# Designing a minibinder against Murdochiella chorismate mutase

The target is a chorismate mutase from Murdochiella, possibly a single domain of the full protein.

Target sequence: MAENTENAKMNENKADTMDLPSSPETLNAMRRQIDAIDRQMARLFEERMQISRAIGEWKKATGKPVRDEKREAEMLDSHSQWLTDISLRESYRTFLQGILELSRNVQHHDLDEAHPNDEGECP

Starting binder, 67 residues: SNLAGMTEEEINEEVDRGLELFRAIYERMVAAPGGSKAARKKRRRAAKALSIIERVMEERRRRAAAQ

In silico complex, binder last:
């Protein structure tokens, strides 16, 4: 399509060139790219929260508190530095704060879930 | 931060190594002796955690095999 120097208007196009930012096909391609990224983010989010649940079980089974407040502050600082786009670091820090809150919530979810397996069936 | 500069494959290997460590820890906790209510509860919690970790490891293997 267009703009391959060719748009309808101005027009002609070499197929999905960067000259075609407004075509429906370009918009759909951009949406598919975001969806693909969001699918990976969702997979990683779920994996991270499952690991957080396992950590919560470990804390309760051993009775040992983890020093979360210091660790969390270190994570906010060090993990935001992984971003090469400095303008995004503060937003990512806010994102991480939400993740850490959710992680603490799943670590506390273990009592009275009334699951058949809460009684340590197999070992 | 010790993950900075690693490739995606190296990061995945580090994650899998950590899951193996967790699995080993929880297996030992599940096998711990004791008949008290507290000991049984600790084993139940460890068994729950082990199940979670094994499911994560299985999903990761399936995903790697599909690539």
């Amino acid at each position: 399509m267009a703009e391959n120097t060719e748009n309808a208007k101005m027009n002609e196009n070499k197929a999905d060139t960067m000259d075609l930012p407004s075509s429906p096909e370009t918009l759909n391609a951009m949406r598919r790219q975001i969806d693909a990224i969001d699918r990976q983010m969702a997979r990683l989010f779920e994996e991270r929260m499952q690991i957080s649940r396992a950590i919560g079980e470990w804390k309760k089974a051993t009775g040992k508190p983890v020093r979360d407040e210091k660790r969390e502050a270190e994570m906010l600082d060090s993990h935001s530095q992984w971003l090469t786009d400095i303008s995004l670091r503060e937003s990512y820090r806010t994102f991480l704060q939400g993740i850490l809150e959710l992680s603490r919530n799943v670590q506390h979810h273990d009592l009275d879930e009334a699951h058949p397996n809460d009684e340590g069936e197999c070992p | 931060s010790n993950l900075a500069g690693m490739t995606e494959e190296e990061i995945n290997e580090e994650v899998d190594r950590g899951l193996e460590l967790f699995r080993a820890i929880y297996e030992r906790m599940v096998a711990a002796p004791g008949g008290s209510k507290a000991a049984r509860k600790k084993r139940r919690r460890a068994a729950k955690a082990l199940s979670i970790i094994e499911r994560v490891m299985e999903e990761r293997r399936r995903r790697a095999a599909a690539q």

The site is helical. The target's I51, A54, I55, W58 and A61 form a nonpolar surface, accompanied by charged residues such as R43, E47, E57 and K60. The binder meets it with two helices, while a loop reaches target W82. All structures and binding changes described here are computed by a model, not measured.

## 1. K48R

On the binder's second helix, K48 lies against target E57 and forms salt bridges with E57 and E113. With K48R, predicted affinity is about the same, and the starting design is kept.

The pose shifts, and arginine pairs with target D112 and hydrogen bonds to the L111 backbone, while binder R63 loses its bridge to target E47. The gains and losses may cancel.

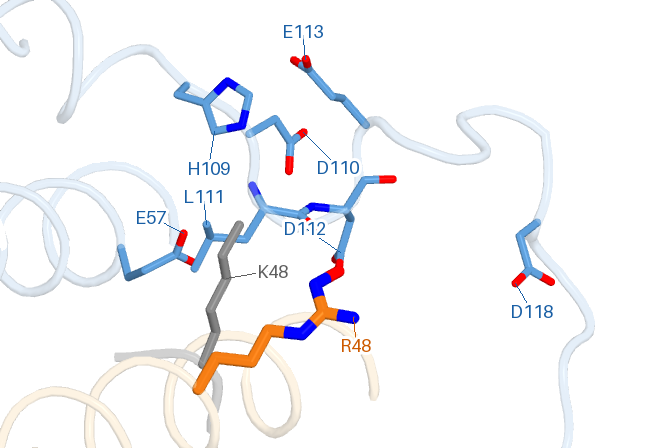
K48R near target E57, L111, D112 and E113, with the old side chain gray, the new one orange and target residues blue. Here and below, any dashes link polar atoms that lie close in one sampled model; the description keeps to bonds found in a majority of the models.

## 2. R45E and K48I

R45E and K48I replace two binder residues that form salt bridges with target E57, the first also touching target K60 and A61. The variant underperforms in silico and is dropped.

No reliable pose emerges. Removing two positive charges and adding a negative one beside target E57 is plausibly unfavorable.

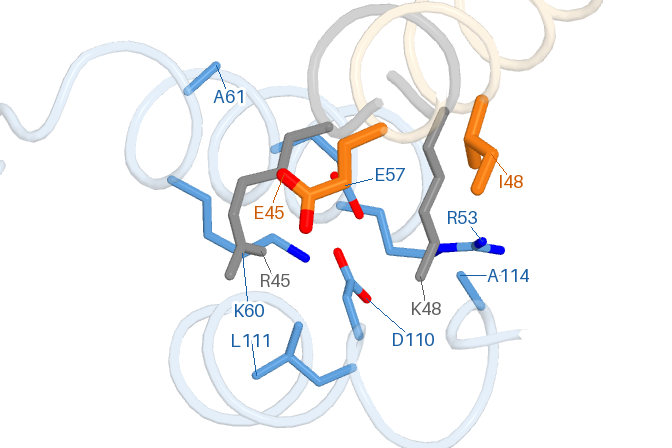
R45E and K48I beside target E57, K60 and A61.

## 3. K48R and R63F

K48R again alters a partner of target E57 and E113, while R63F replaces a second-helix arginine that touches target R43 and pairs with E47. The score hardly moves, so neither edit is kept.

Binder R48 bridges to target D112, and F63 rests on target R43. Relief of charge repulsion may offset the lost bridge to target E47.

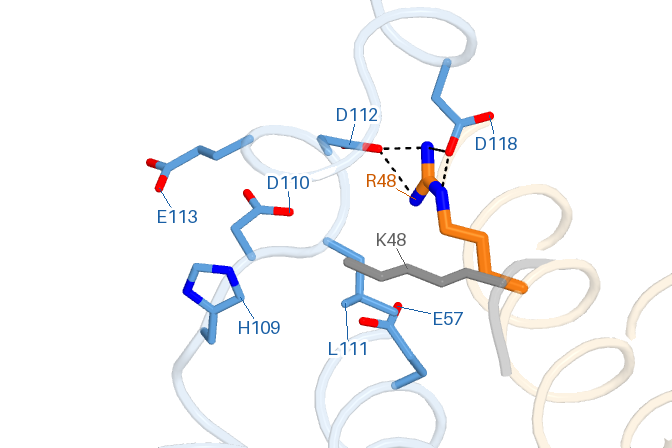
K48R among target E57, L111, D112 and E113.

## 4. I25W

I25W enlarges a first-helix residue that only grazes target W58. The variant is predicted to bind worse and is set aside.

The model cannot place it with confidence, though one possibility is that tryptophan is too bulky here.

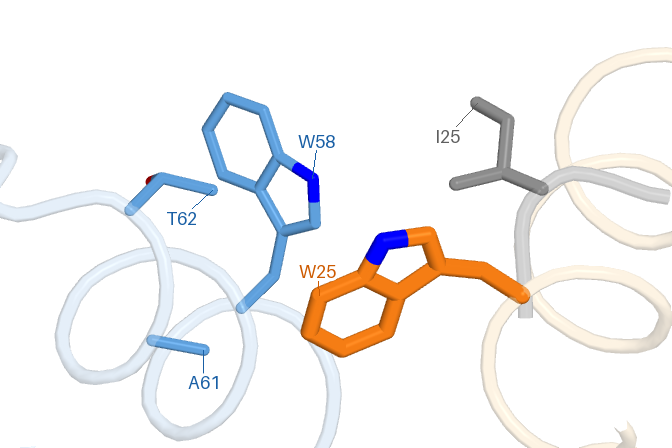
I25W near target W58, A61 and T62.

## 5. R45Q and R60F

R45Q and R60F remove second-helix arginines that pair with target E57 and E47, respectively. The modelled interaction gets weaker, and both edits are discarded.

The pose is uncertain. Giving up charge pairing at both ends of the site is a likely cost, but the two effects cannot be separated.

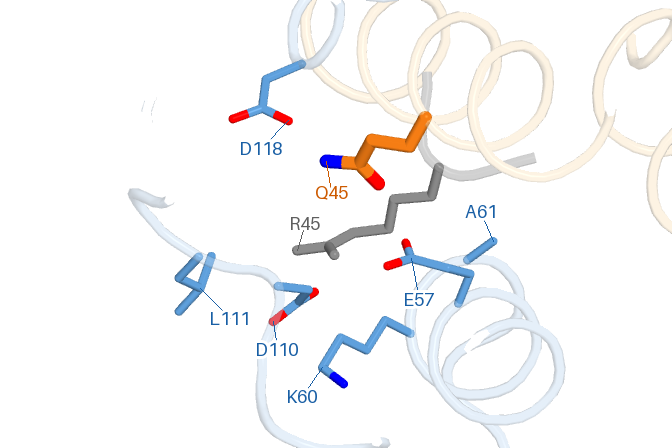
R45Q near target E57, K60 and A61, with the variant overlaid on the earlier design's pose.

## 6. S1L and K42E

S1L changes the binder's first residue, which has no stable target contact, and K42E reverses a second-helix charge lying against target A61. Predicted affinity falls, leaving the starting design in place.

With no dependable pose, contacts cannot explain the decline.

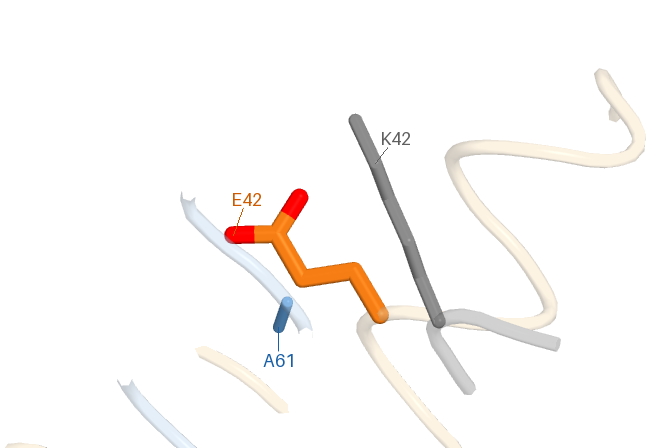
K42E beside target A61.

## 7. K42L and R63Q

K42L replaces the lysine on target A61, and R63Q neutralizes the arginine by target R43 and E47. This pair is inferior by the score and is not retained.

The binder has no trustworthy placement. Both edits remove positive charge, which may matter against an acidic target.

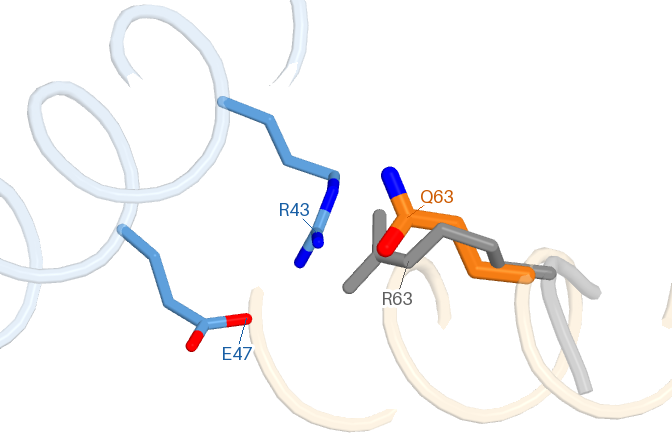
R63Q near target R43 and E47, with the variant superimposed on the earlier design's pose.

## 8. L3V and R60Y

L3V shortens the loop residue resting on target W82, while R60Y replaces an arginine paired with target E47. The variant is predicted to bind worse and goes no further.

Its pose is unresolved. Shorter reach in the loop or the missing positive charge could be responsible.

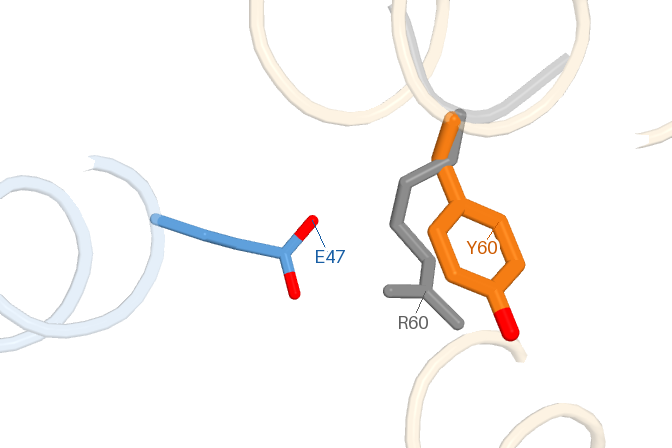
R60Y beside target E47, with the variant placed in the earlier design's pose.

## 9. L19I and V56H

L19I alters the first-helix leucine against target I51, and V56H changes the second-helix valine against target E47 and Q50. Together they underperform in silico, so the starting design remains the best design so far.

No convincing pose is found. Either new shape might fit poorly between the helices.

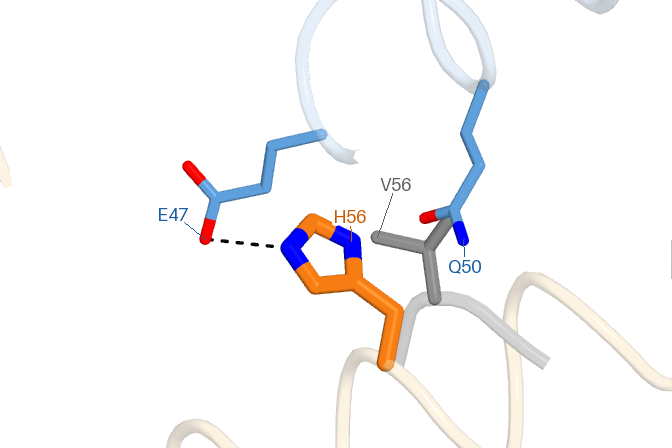
V56H near target E47 and Q50.

## 10. R45H and A49G

R45H replaces the arginine that bridges to target E57 and touches K60 and A61. A49G, one turn along, removes a methyl group lying against target A54 and E57. The modelled interaction gets much stronger, and both edits are carried forward.

Binder H45 hydrogen bonds to target E57 and keeps the other two contacts, while G49 makes only glancing contact. Binder I52 now reaches target A54, and binder K48 loses its bridge to target E57. Smaller side chains may let the helix settle closer, though neither edit can be credited alone.

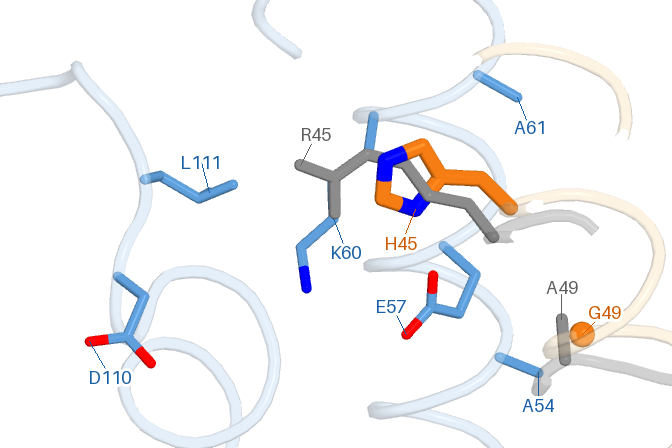
R45H and A49G against target A54, E57, K60 and A61.

## 11. F22M and E59K

F22M replaces a first-helix ring resting on target I55, and E59K reverses a second-helix charge with no lasting target contact. Predicted affinity rises, making this the best design so far.

Binder M22 lightly brushes target I51, A54 and I55, while K59 forms a salt bridge with target E46. The new charge pair is a plausible cause, but methionine's flexibility may also contribute.

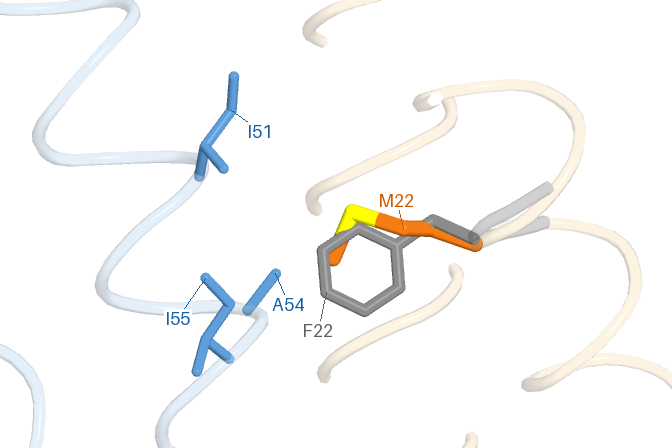
F22M beside target I51, A54 and I55.

## 12. R60E

R60E reverses the charge of an arginine that lies along target E47 and pairs with it. Predicted affinity falls sharply, and the edit is rejected.

The glutamate still touches target E47, now like charge against like. Binder R63 also loses its bridge there and L19 leaves target I51, although binder A4 and M22 gain contact with target W82 and I51, respectively. Repulsion probably unsettles this end of the interface.

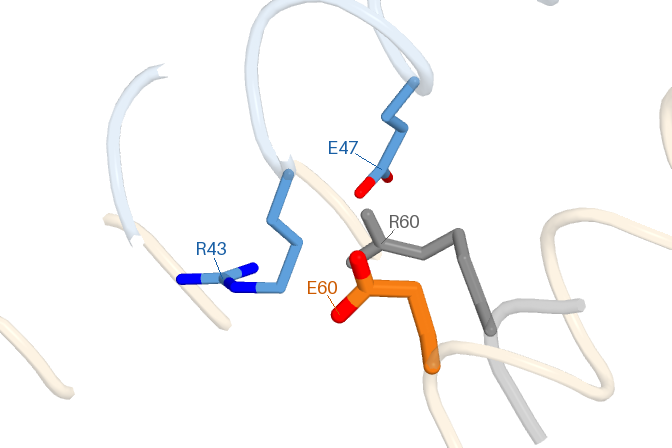
R60E near target R43 and E47.

## 13. L19E and I25M

L19E puts an acid in place of the leucine on target I51, and I25M changes the residue skimming target W58. The variant is far inferior by the score and is dropped.

Binder M25 settles against target W58, but E19 sits near the like charge of target E47, and binder K59 loses its bridge to target E46. Trading a nonpolar contact for repulsion probably outweighs any packing gain.

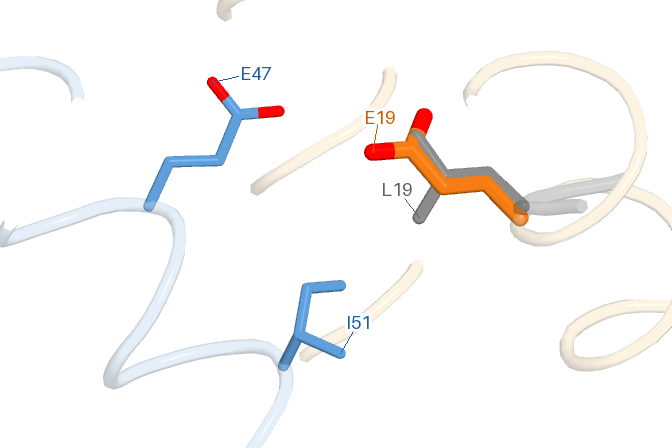
L19E beside target E47 and I51.

## 14. S1A and M22E

S1A and M22E alter two light contacts, the first with target W82 and the second with target I51, A54 and I55. The modelled interaction gets weaker, so neither is adopted.

Neither new residue holds a stable contact. A charged glutamate is likely a poor match for that nonpolar patch.

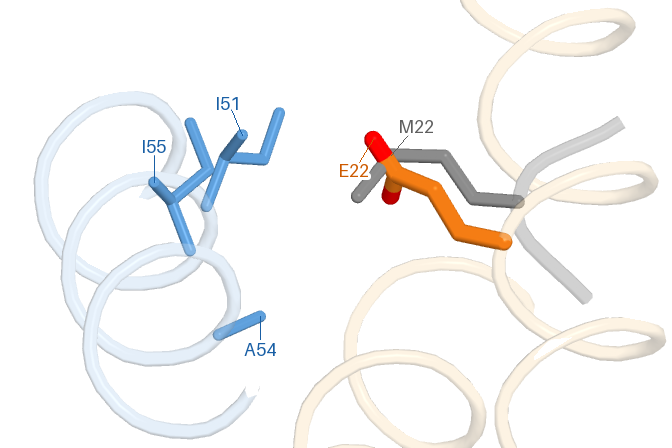
M22E near target I51, A54 and I55.

## 15. H45R and K48I

H45R restores arginine where histidine hydrogen bonds to target E57, and K48I replaces the lysine lying against that same glutamate. The variant underperforms the best design so far in silico and is discarded.

Binder R45 bridges to target E57 and D110 but approaches the positive K60, while I48 touches target E57, L111 and D112. Binder Y26 gains a hydrogen bond to the target W58 backbone, and binder R44 a bridge to target D112. These gains do not explain the decline, though repulsion from target K60 may contribute.

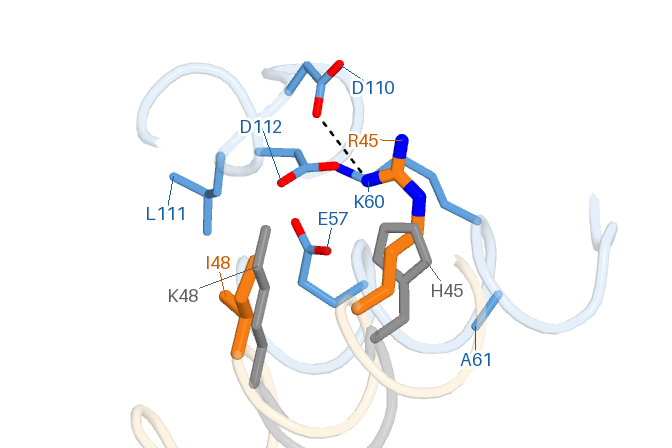
H45R and K48I among target E57, K60, D110, L111 and D112.

## 16. L19W

L19W puts a large ring in place of the leucine touching target I51. The variant is predicted to bind much worse, and leucine stays.

No reliable pose is obtained. Since tryptophan is also hydrophobic, size or shape is the likelier problem.

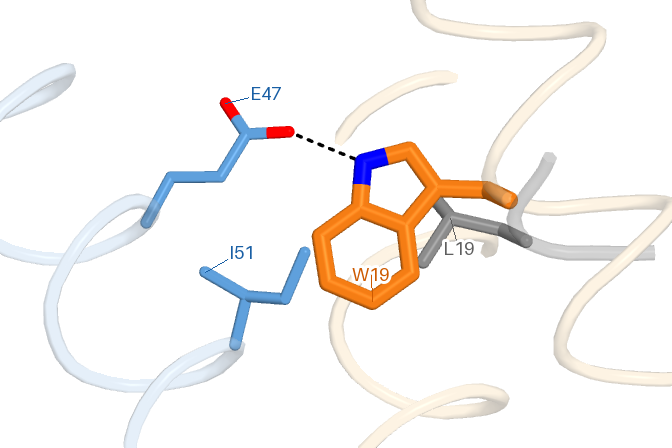
L19W near target E47 and I51.

## 17. I52D

I52D introduces an acid midway along the second helix, where isoleucine contacts target Q50, R53 and A54. Predicted affinity falls steeply, and the edit is abandoned.

The model settles on no clear pose. Aspartate probably sacrifices nonpolar packing and brings a charge that is costly to bury.

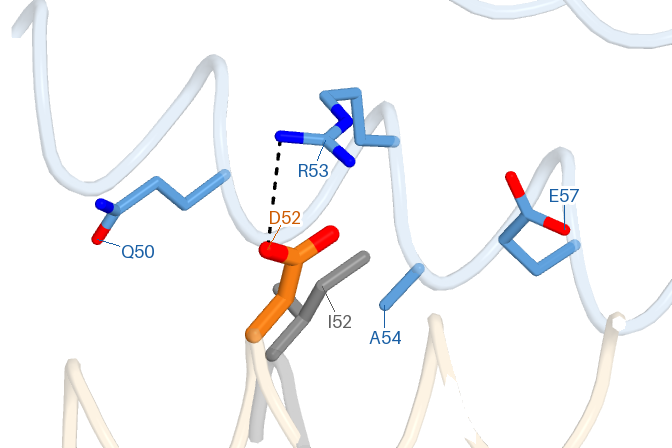
I52D among target Q50, R53, A54 and E57.

## 18. M22I and R63W

M22I changes the methionine brushing target I51, A54 and I55, and R63W replaces the arginine that touches target R43 and pairs with E47. The result is inferior by the score and is not kept.

Binder W63 lies on target R43, but I22 finds no consistent partner. Binder L3, L19 and Y26 lose their packing against target W82, I51 and A54, respectively, suggesting that the loop and first helix sit less snugly.

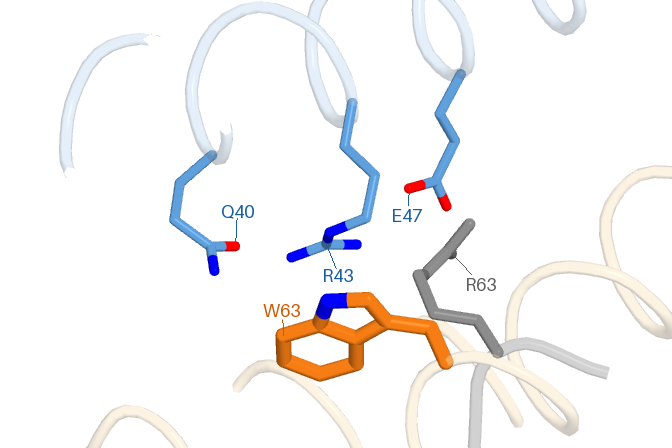
R63W near target Q40, R43 and E47.

## 19. Y26F

Y26F removes the hydroxyl from a first-helix tyrosine that rests on target A54 and W58 and hydrogen bonds to the A54 backbone. The variant outperforms the best design so far in silico and replaces it.

Phenylalanine keeps both packing contacts without the hydrogen bond. That bond may not have repaid the cost of taking the hydroxyl out of water.

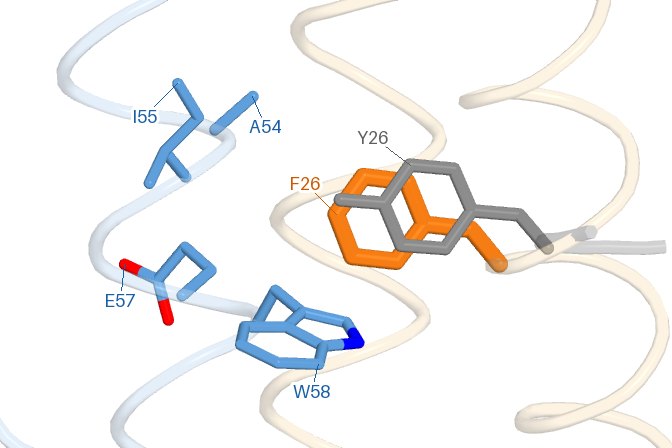
Y26F against target A54, I55, E57 and W58.

## The final design and what the target wants

The best design overall is variant 19, which carries F22M, Y26F, R45H, A49G and E59K. It is predicted to bind far better than the start, with a confidently modelled interface.

Final sequence: SNLAGMTEEEINEEVDRGLELMRAIFERMVAAPGGSKAARKKRRHAAKGLSIIERVMEKRRRRAAAQ

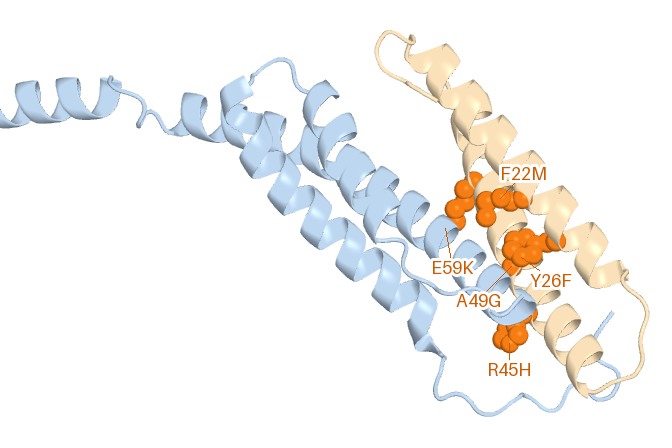
The whole final complex, with the target pale blue, the binder pale orange and side chains that differ from the start as orange spheres.

The predictions favor a nonpolar center. Binder L19 and M22 cover target I51, F26 and M29 meet target W58, and M22, F26, I52 and I53 gather around target A54. In the loop, binder L3 rests on target W82. Phenylalanine is preferred to tyrosine at binder position 26, the only gain traced to a single edit. Histidine at 45 with glycine at 49 is strongly favored as a pair near target E57.

At the acidic end of the site, the predictions favor positive side chains, with binder K59 facing target E46 and binder R60 facing target E47, although K59 was only tested alongside the edit at position 22. Binder positions 48 and 63 accept arginine and phenylalanine, respectively, without benefit.

The predictions argue against acids at binder positions 52 and 60, and probably at 19, 22 and 45, where the evidence comes from paired edits. They also disfavor tryptophan at 19 and 25. Extra salt bridges or hydrogen bonds alone do not ensure higher predicted affinity, which appears to depend on well-fitting nonpolar side chains with complementary charges around them.